A nanobody against a signal transducing protein from Flavobacteriia

A glutamate on a β-strand was the landmark of this site, hydrogen-bonded to the backbone of a nanobody loop. It belonged to the target, a signal transducing protein from Flavobacteriia, of which the sequence below may be a single domain. All structures and outcomes here were computed predictions, and none was measured in a laboratory.

Target sequence: MKKEHENLKFVTLETFSNLWTAEVVKNRLMEEGIRAHIANPYVNYSFGPTVLEGFRLQVEQDQFLKALNIYKNTLQD

Starting nanobody: QLQLVESGGGLVQAGGSMRLSCAASRNIDLMLLGWHRQAPGKQRELVAKIGTILPEYADSVKGRFTISRDNTKNTVYLQMNSLKVEDTAVYYCAAHDYTVDRDYWGQGTQVTVSS

Modelled complex:
């Protein structure tokens, strides 16, 4: 029954400071058939000077370029 | 493992412009990049950061500073316009490598804005 070695690698498309914005973009991506997740290993964690904060919108690696194009269109607000 | 080298700092008159560059020693595609600064007697603060596309700025620099990245050159830039004396600081390039969840910092470059 295992037909495939499912190894869906997710890569970060963008980091957002606002969860609502990340969810809007994620939903737009999923409407277009992109597999997407929001990961935020550091949302409740603040270090002094760091670049680390944000909501990481991740997409499957083989859909990255399609996802990037959809994301660019979403940013035309 | 990752070296970040800033350039472009120096002395500039208030109201002037300056562009900082940060060269990375390897590919930056999967990194969150940013600029921080530390003025005398103050804590280091985030100035700007940029993900794949989306920039974010500290309120004090919005409309005056622009962060950008050129992944083909492994370089991140900070264009600083309408400079004020209070922008005087050491500016640090920073990167977060998503693949190992690790931060890297440059050595800093001095920006001095004279009246």
């Amino acid at each position: 029954m295992k037909k495939e070695h499912e190894n869906l690698k997710f890569v970060t498309l963008e980091t957002f400071s606002n969860l609502w914005t990340a969810e809007v973009v994620k939903n737009r991506l999923m409407e277009e058939g992109i597999r997407a997740h929001i990961a935020n290993p550091y949302v409740n964690y603040s270090f002094g000077p760091t670049v680390l904060e944000g909501f990481r919108l991740q997409v499957e690696q083989d859909q990255f370029l399609k996802a990037l194009n959809i994301y660019k269109n979403t940013l035309q607000d | 493992q990752l070296q970040l080298v800033e350039s472009g700092g120096g002395l500039v008159q208030a109201g002037g412009s300056m562009r900082l560059s940060c060269a990375a020693s390897r590919n930056i595609d999967l990194m969150l990049l940013g600029w921080h600064r530390q003025a005398p007697g103050k804590q280091r603060e985030l100035v700007a950061k940029i993900g794949t596309i989306l920039p974010e700025y500290a309120d004090s620099v919005k409309g005056r500073f622009t962060i950008s990245r050129d992944n083909t050159k492994n370089t991140v830039y900070l264009q600083m316009n309408s400079l004020k004396v209070e922008d005087t600081a050491v500016y640090y390039c920073a990167a977060h490598d998503y693949t190992v969840d690790r931060d890297y910092w440059g050595q800093g470059t001095q920006v001095t804005v004279s009246s």

Residues are numbered sequentially along each chain, without an antibody numbering scheme.

At the start, the binder's CDR2 residues T52, I53 and L54 held that glutamate, target E14, through their backbone, while I53 also leaned on a target helix. In CDR1, L32 lay against target T15 and V51. The CDR3 residues H96, Y98 and D101 gathered around target R56, and framework residues R44 and W105 met target P49. Each trial made one swap in the current lead, the best design up to that point, and was judged against it.

1. L32M, in CDR1, left computed binding about the same. Leucine had touched target T15 and V51, whereas methionine kept only T15. A flexible nonpolar side chain of similar size seemed an adequate substitute, but it offered no advantage, and the starting design remained the current lead.

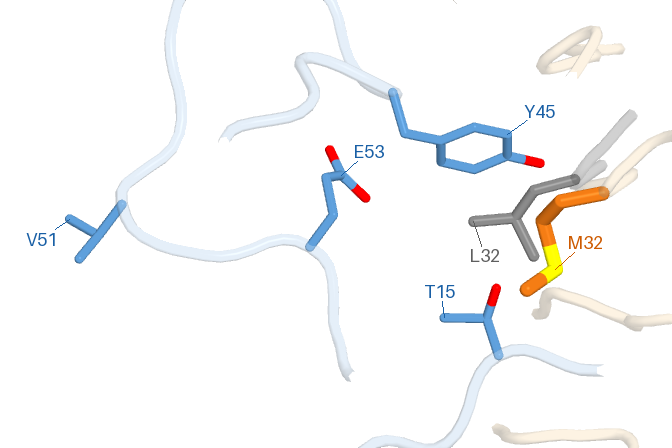
Binder swap L32M, with the old side chain in gray, the new one in orange and target T15, Y45, V51 and E53 in blue. In every panel, a dashed line is a polar contact in that particular model; the description keeps to bonds found in a majority of the models.

2. D103N, in CDR3, made no appreciable difference to predicted binding and was not kept. Aspartate had formed a hydrogen bond with target T50, while its neutral counterpart found no lasting partner. Neither that bond nor the negative charge appeared to contribute much.

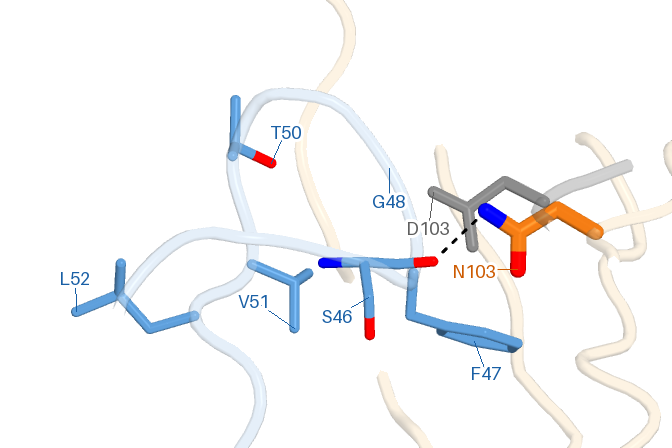
Binder swap D103N beside the target stretch that includes T50, V51 and L52.

3. L32H gave a poorer predicted binder. Leucine had rested on target T15 and V51, but with histidine the nanobody could not be placed reliably. Since methionine had been tolerated, the rigid, polar ring probably suited this spot less than a pliable nonpolar chain. Leucine stayed.

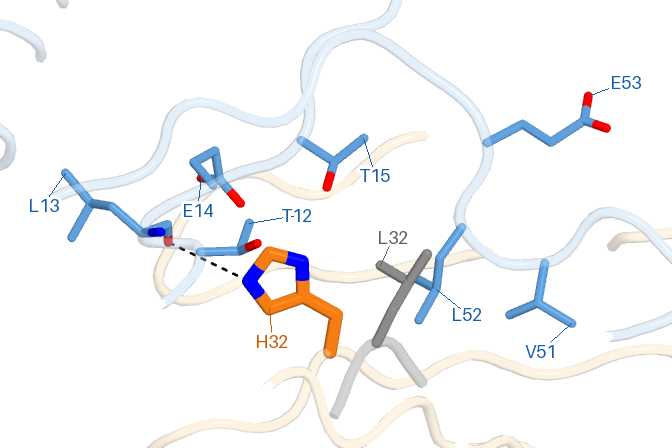
Binder swap L32H, shown with target E14, T15, V51 and their neighbours.

4. With L30W, in CDR1, the modelled interface improved. Leucine had made no stable contact, whereas tryptophan reached target V11 and F64, and binder H36 also gained a contact with target V51. The broad indole ring plausibly covered a hydrophobic patch between strand and helix. This design became the current lead.

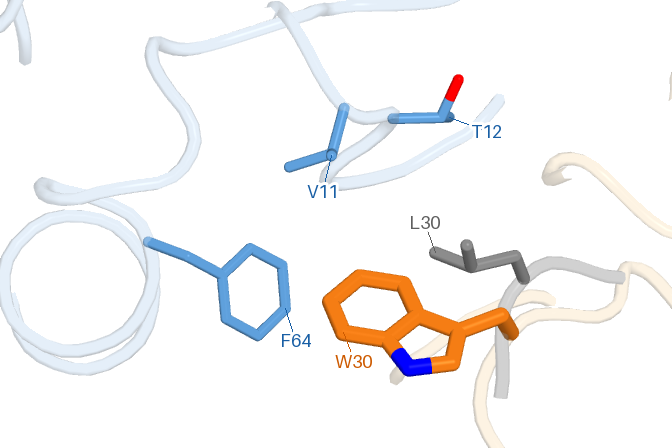
Binder swap L30W near target V11, T12 and F64.

5. D103W was predicted to weaken binding and was dropped. The hydrogen bond to target T50 gave way to a glancing contact with target Y42, and binder H96 lost its packing against target L52. The bulky ring may have disturbed its surroundings while burying little of its own surface.

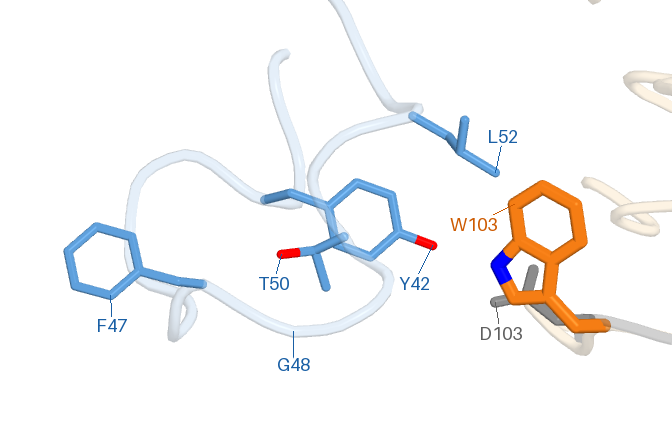
Binder swap D103W with target Y42, F47, T50 and L52.

6. T99N, in CDR3, outperformed the current lead in silico and was carried forward alongside L30W. Neither threonine nor asparagine engaged the target steadily, and the salt bridge between binder D101 and target R56 disappeared. The contacts did not explain the gain, although an effect on loop shape was possible.

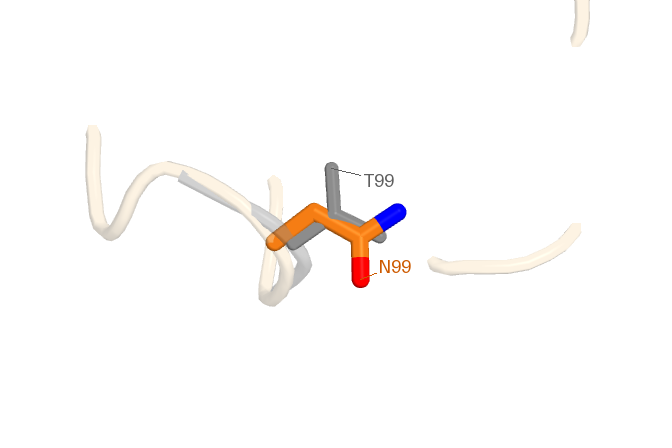
Binder swap T99N, with no target residue near enough to be drawn.

7. T52S, in CDR2, sent computed binding sharply down and was rejected. Serine preserved the hydrogen bonds to the target's L13 backbone and to E14, and binder D101 even regained its salt bridge with target R56. The contacts therefore gave no reason for the loss. Threonine's extra methyl group may have helped to hold the loop in shape.

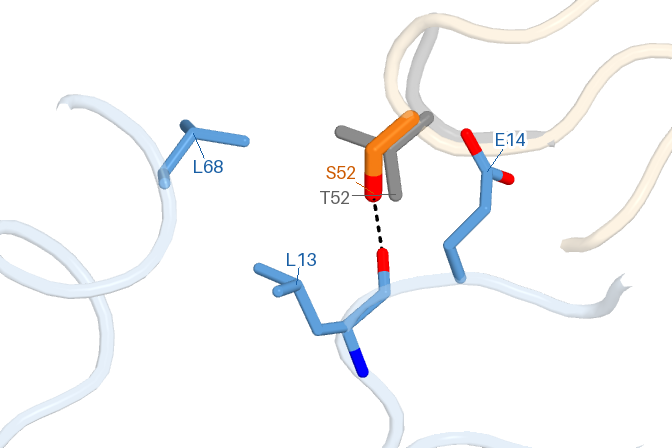
Binder swap T52S next to target L13, E14 and L68.

8. I53G, at the next CDR2 position, produced a far poorer predicted binder. Isoleucine had nestled against L68, Y71, K72 and L75 on the target helix while its backbone bonded to target E14. With glycine, no dependable binding arrangement emerged. Removing the side chain probably both sacrificed hydrophobic packing and loosened the loop, and isoleucine was retained.

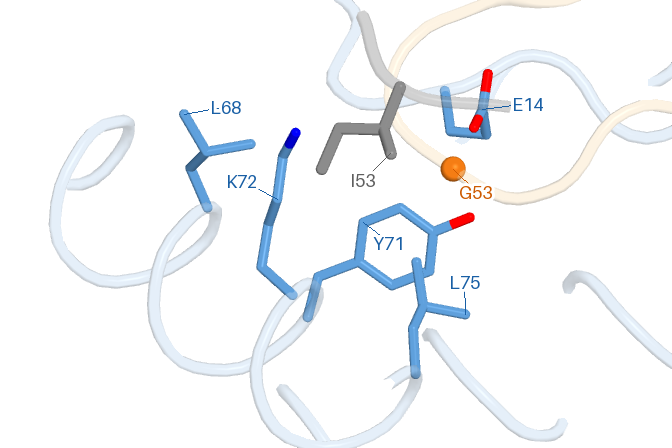
Binder swap I53G with target E14, L68, Y71, K72 and L75.

9. Under W30L, which restored the original CDR1 residue, the modelled interface deteriorated greatly. Leucine touched target F64 this time, but it missed target V11, whereas tryptophan had spanned both. The reversal supported the view that this patch called for a large side chain, and W30 stayed.

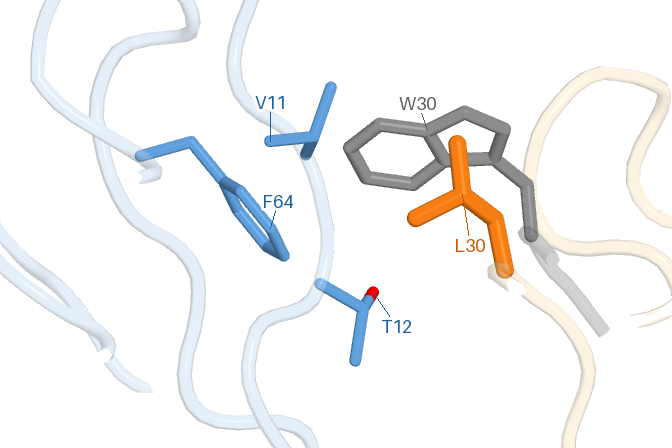
Binder swap W30L beside target V11, T12 and F64.

10. K49Q, in CDR2, performed about as well as the current lead in silico and was not adopted. Lysine's hydrogen bonds to target S17 and the backbone of target E53 were exchanged for packing against target L52, and binder D101 paired with target R56 again. Either the gains offset the losses or the lysine's bonds mattered little.

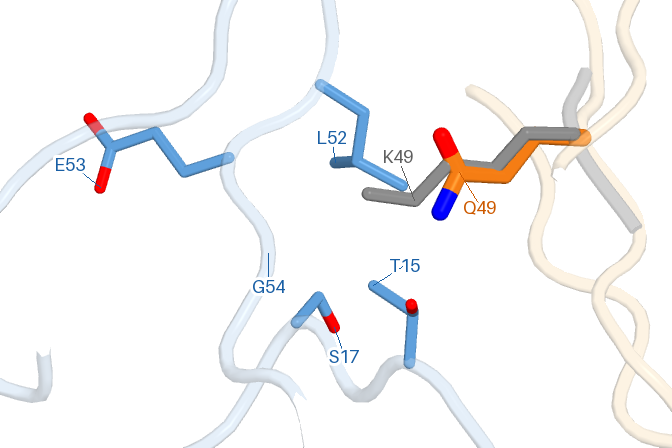
Binder swap K49Q among target T15, S17, L52, E53 and G54.

11. Computed binding went down with D103F. Aspartate by now only grazed target T50 and V51. Phenylalanine settled against V51, and binder H96 and D101 both picked up contacts with target Y42, so the decline had no evident cause in the contacts. Together with D103W, it suggested that aromatic bulk fitted poorly here. Aspartate was kept.

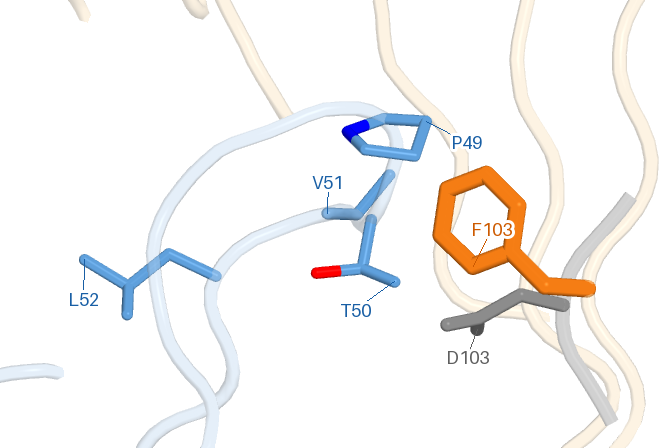
Binder swap D103F alongside target P49, T50, V51 and L52.

12. P55A, in CDR2, was predicted to strengthen binding. Neither residue made a persistent contact with the target, so the benefit was presumably indirect. Proline restricts the backbone, and alanine may have let the preceding residues sit more comfortably around target E14. The current lead now carried L30W+T99N+P55A.

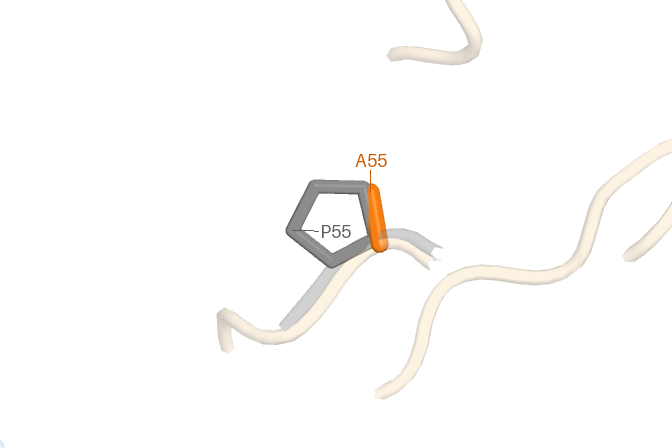
Binder swap P55A, with no target residue within drawing distance.

13. T52S, repeated in the design containing A55, underperformed in silico, though less severely than before. The hydrogen bonds to the target's L13 backbone and to E14 again survived. A loss in both backgrounds suggested that threonine's branched shape mattered in addition to its hydroxyl, and T52 remained.

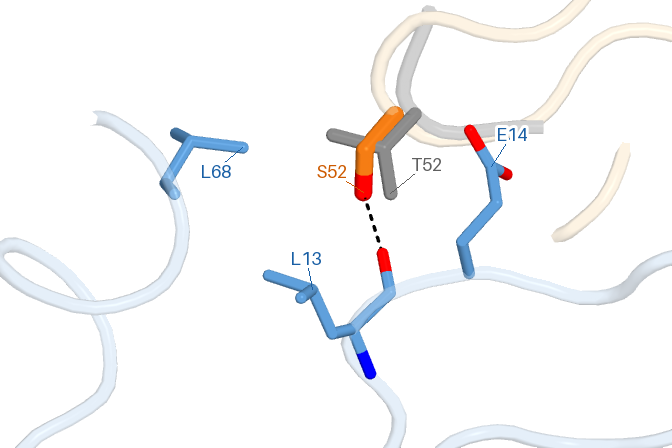
Binder swap T52S, drawn with target L13, E14 and L68.

14. G51L, in CDR2, made the modelled interface deteriorate severely and was discarded. Glycine had only brushed target E14, whereas leucine pressed against target T12, L13 and E14, and the nanobody shifted. Binder T52 and H96 gained contacts, but binder L32 left target T15, and binder K49 lost its bonds to target S17 and E53. There was apparently no room for so large a side chain in the original arrangement.

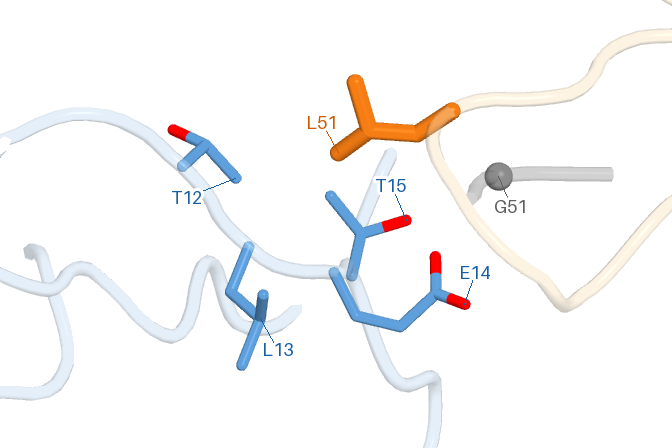
Binder swap G51L by target T12, L13, E14 and T15.

15. I53V was neither a better nor a poorer predicted binder, so the current lead stood. Valine kept the backbone bond to target E14 and the packing against target Y71, K72 and L75 that isoleucine made at this stage. Set beside I53G, this implied that a branched hydrophobic side chain was useful but that isoleucine's extra carbon was dispensable.

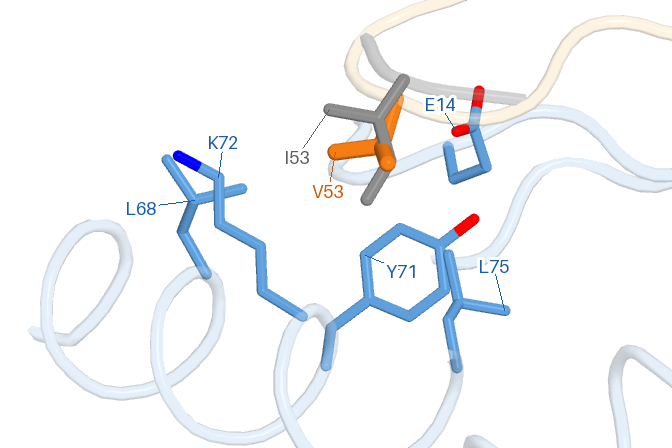
Binder swap I53V near target E14, L68, Y71, K72 and L75.

16. L54V, in CDR2, was predicted to weaken binding greatly. Valine maintained the contacts with target E14 but lay against target L75 instead of F16. The salt bridge from binder D101 to target R56 returned without rescuing the design. Leucine was kept, and its longer reach to the aromatic ring was the likely difference.

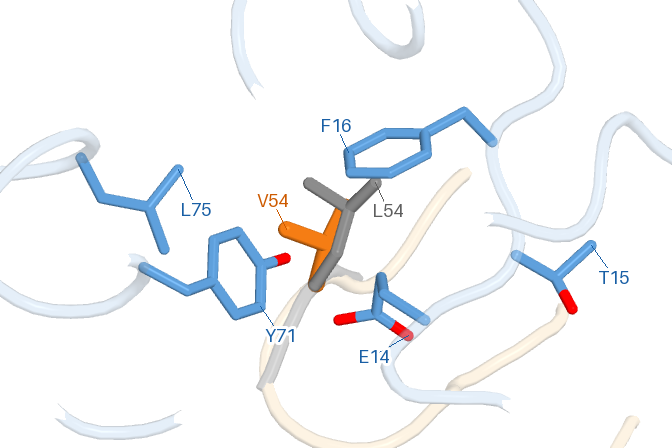
Binder swap L54V with target E14, F16, Y71 and L75.

17. W30V underperformed in silico and was set aside. Valine made no sustained contact where tryptophan had covered target V11 and F64. As with leucine, hydrophobic character alone seemed insufficient without the size to span the patch.

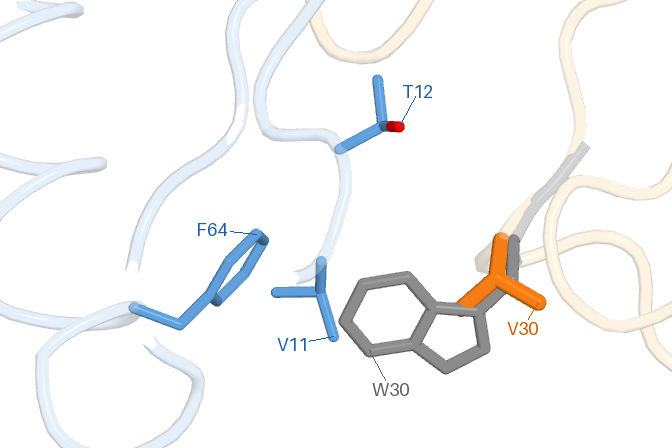
Binder swap W30V, shown with target V11, T12 and F64.

18. Computed binding went down steeply with L54D, and leucine again stayed. Aspartate held on to target E14, backbone bond included, but lost target F16. That loss was shared with L54V and strengthened the case for the F16 contact. Placing a carboxylate beside the target's glutamate may have added repulsion.

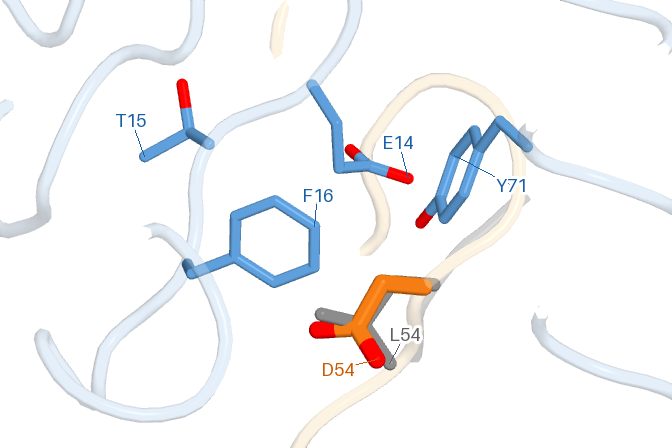
Binder swap L54D next to target E14, T15, F16 and Y71.

19. Y98R, in CDR3, yielded a much poorer predicted binder and was rejected. Tyrosine had lain against target T12 and R56 and hydrogen-bonded to target T15. With arginine, the nanobody's position became uncertain. The swap removed a flat ring and its hydroxyl, and probably also brought a positive charge close to that of R56.

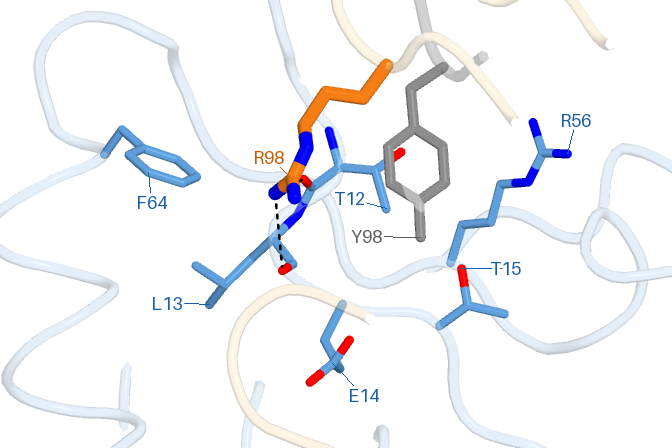
Binder swap Y98R with target T12, T15, R56 and nearby residues.

The best design overall was L30W+T99N+P55A. It was a far better predicted binder than the starting nanobody, although confidence in its modelled interface was only moderate.

Final nanobody: QLQLVESGGGLVQAGGSMRLSCAASRNIDWMLLGWHRQAPGKQRELVAKIGTILAEYADSVKGRFTISRDNTKNTVYLQMNSLKVEDTAVYYCAAHDYNVDRDYWGQGTQVTVSS

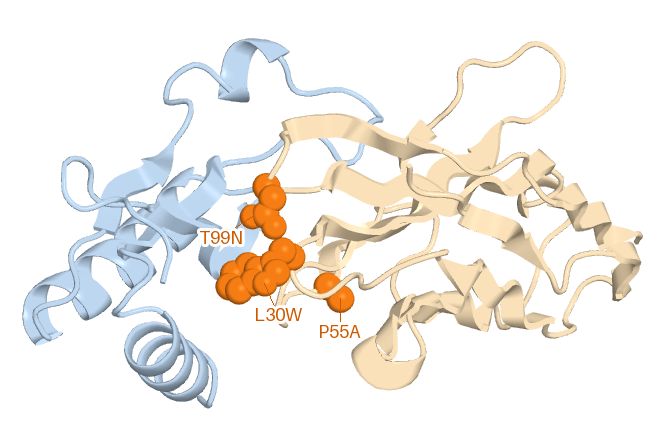
The whole final complex, with the target in pale blue, the binder in pale orange and the side chains changed by L30W+T99N+P55A as orange spheres.

Taken together, the predictions favored a binder whose CDR2 backbone fitted closely around target E14, with hydrophobic packing nearby. In that loop they preferred glycine to leucine at 51 and threonine to serine at 52. They also favored isoleucine or valine at 53 against the target helix, and leucine at 54 to reach target F16. In CDR1, they called for the large ring of tryptophan at 30, over target V11 and F64, and a nonpolar leucine or methionine at 32, beside target T15. In CDR3, tyrosine at 98 suited the surface formed by target T12, T15 and R56. Binder H36, E56, A94 and H96 also took part in the final interface but were never varied.

Away from direct contact, the predictions favored alanine at binder position 55 and asparagine at 99, possibly through loop conformation. Charge looked less important than fit: binder K49 and D103 each tolerated a neutral amide, and the salt bridge from binder D101 to target R56 did not track with improvement. The changes to avoid in the binder, by these predictions, were added bulk at 51, aromatic rings at 103, histidine at 32, arginine at 98, glycine at 53 and smaller side chains at 30, 52 or 54, even where the hydrogen bonds were preserved.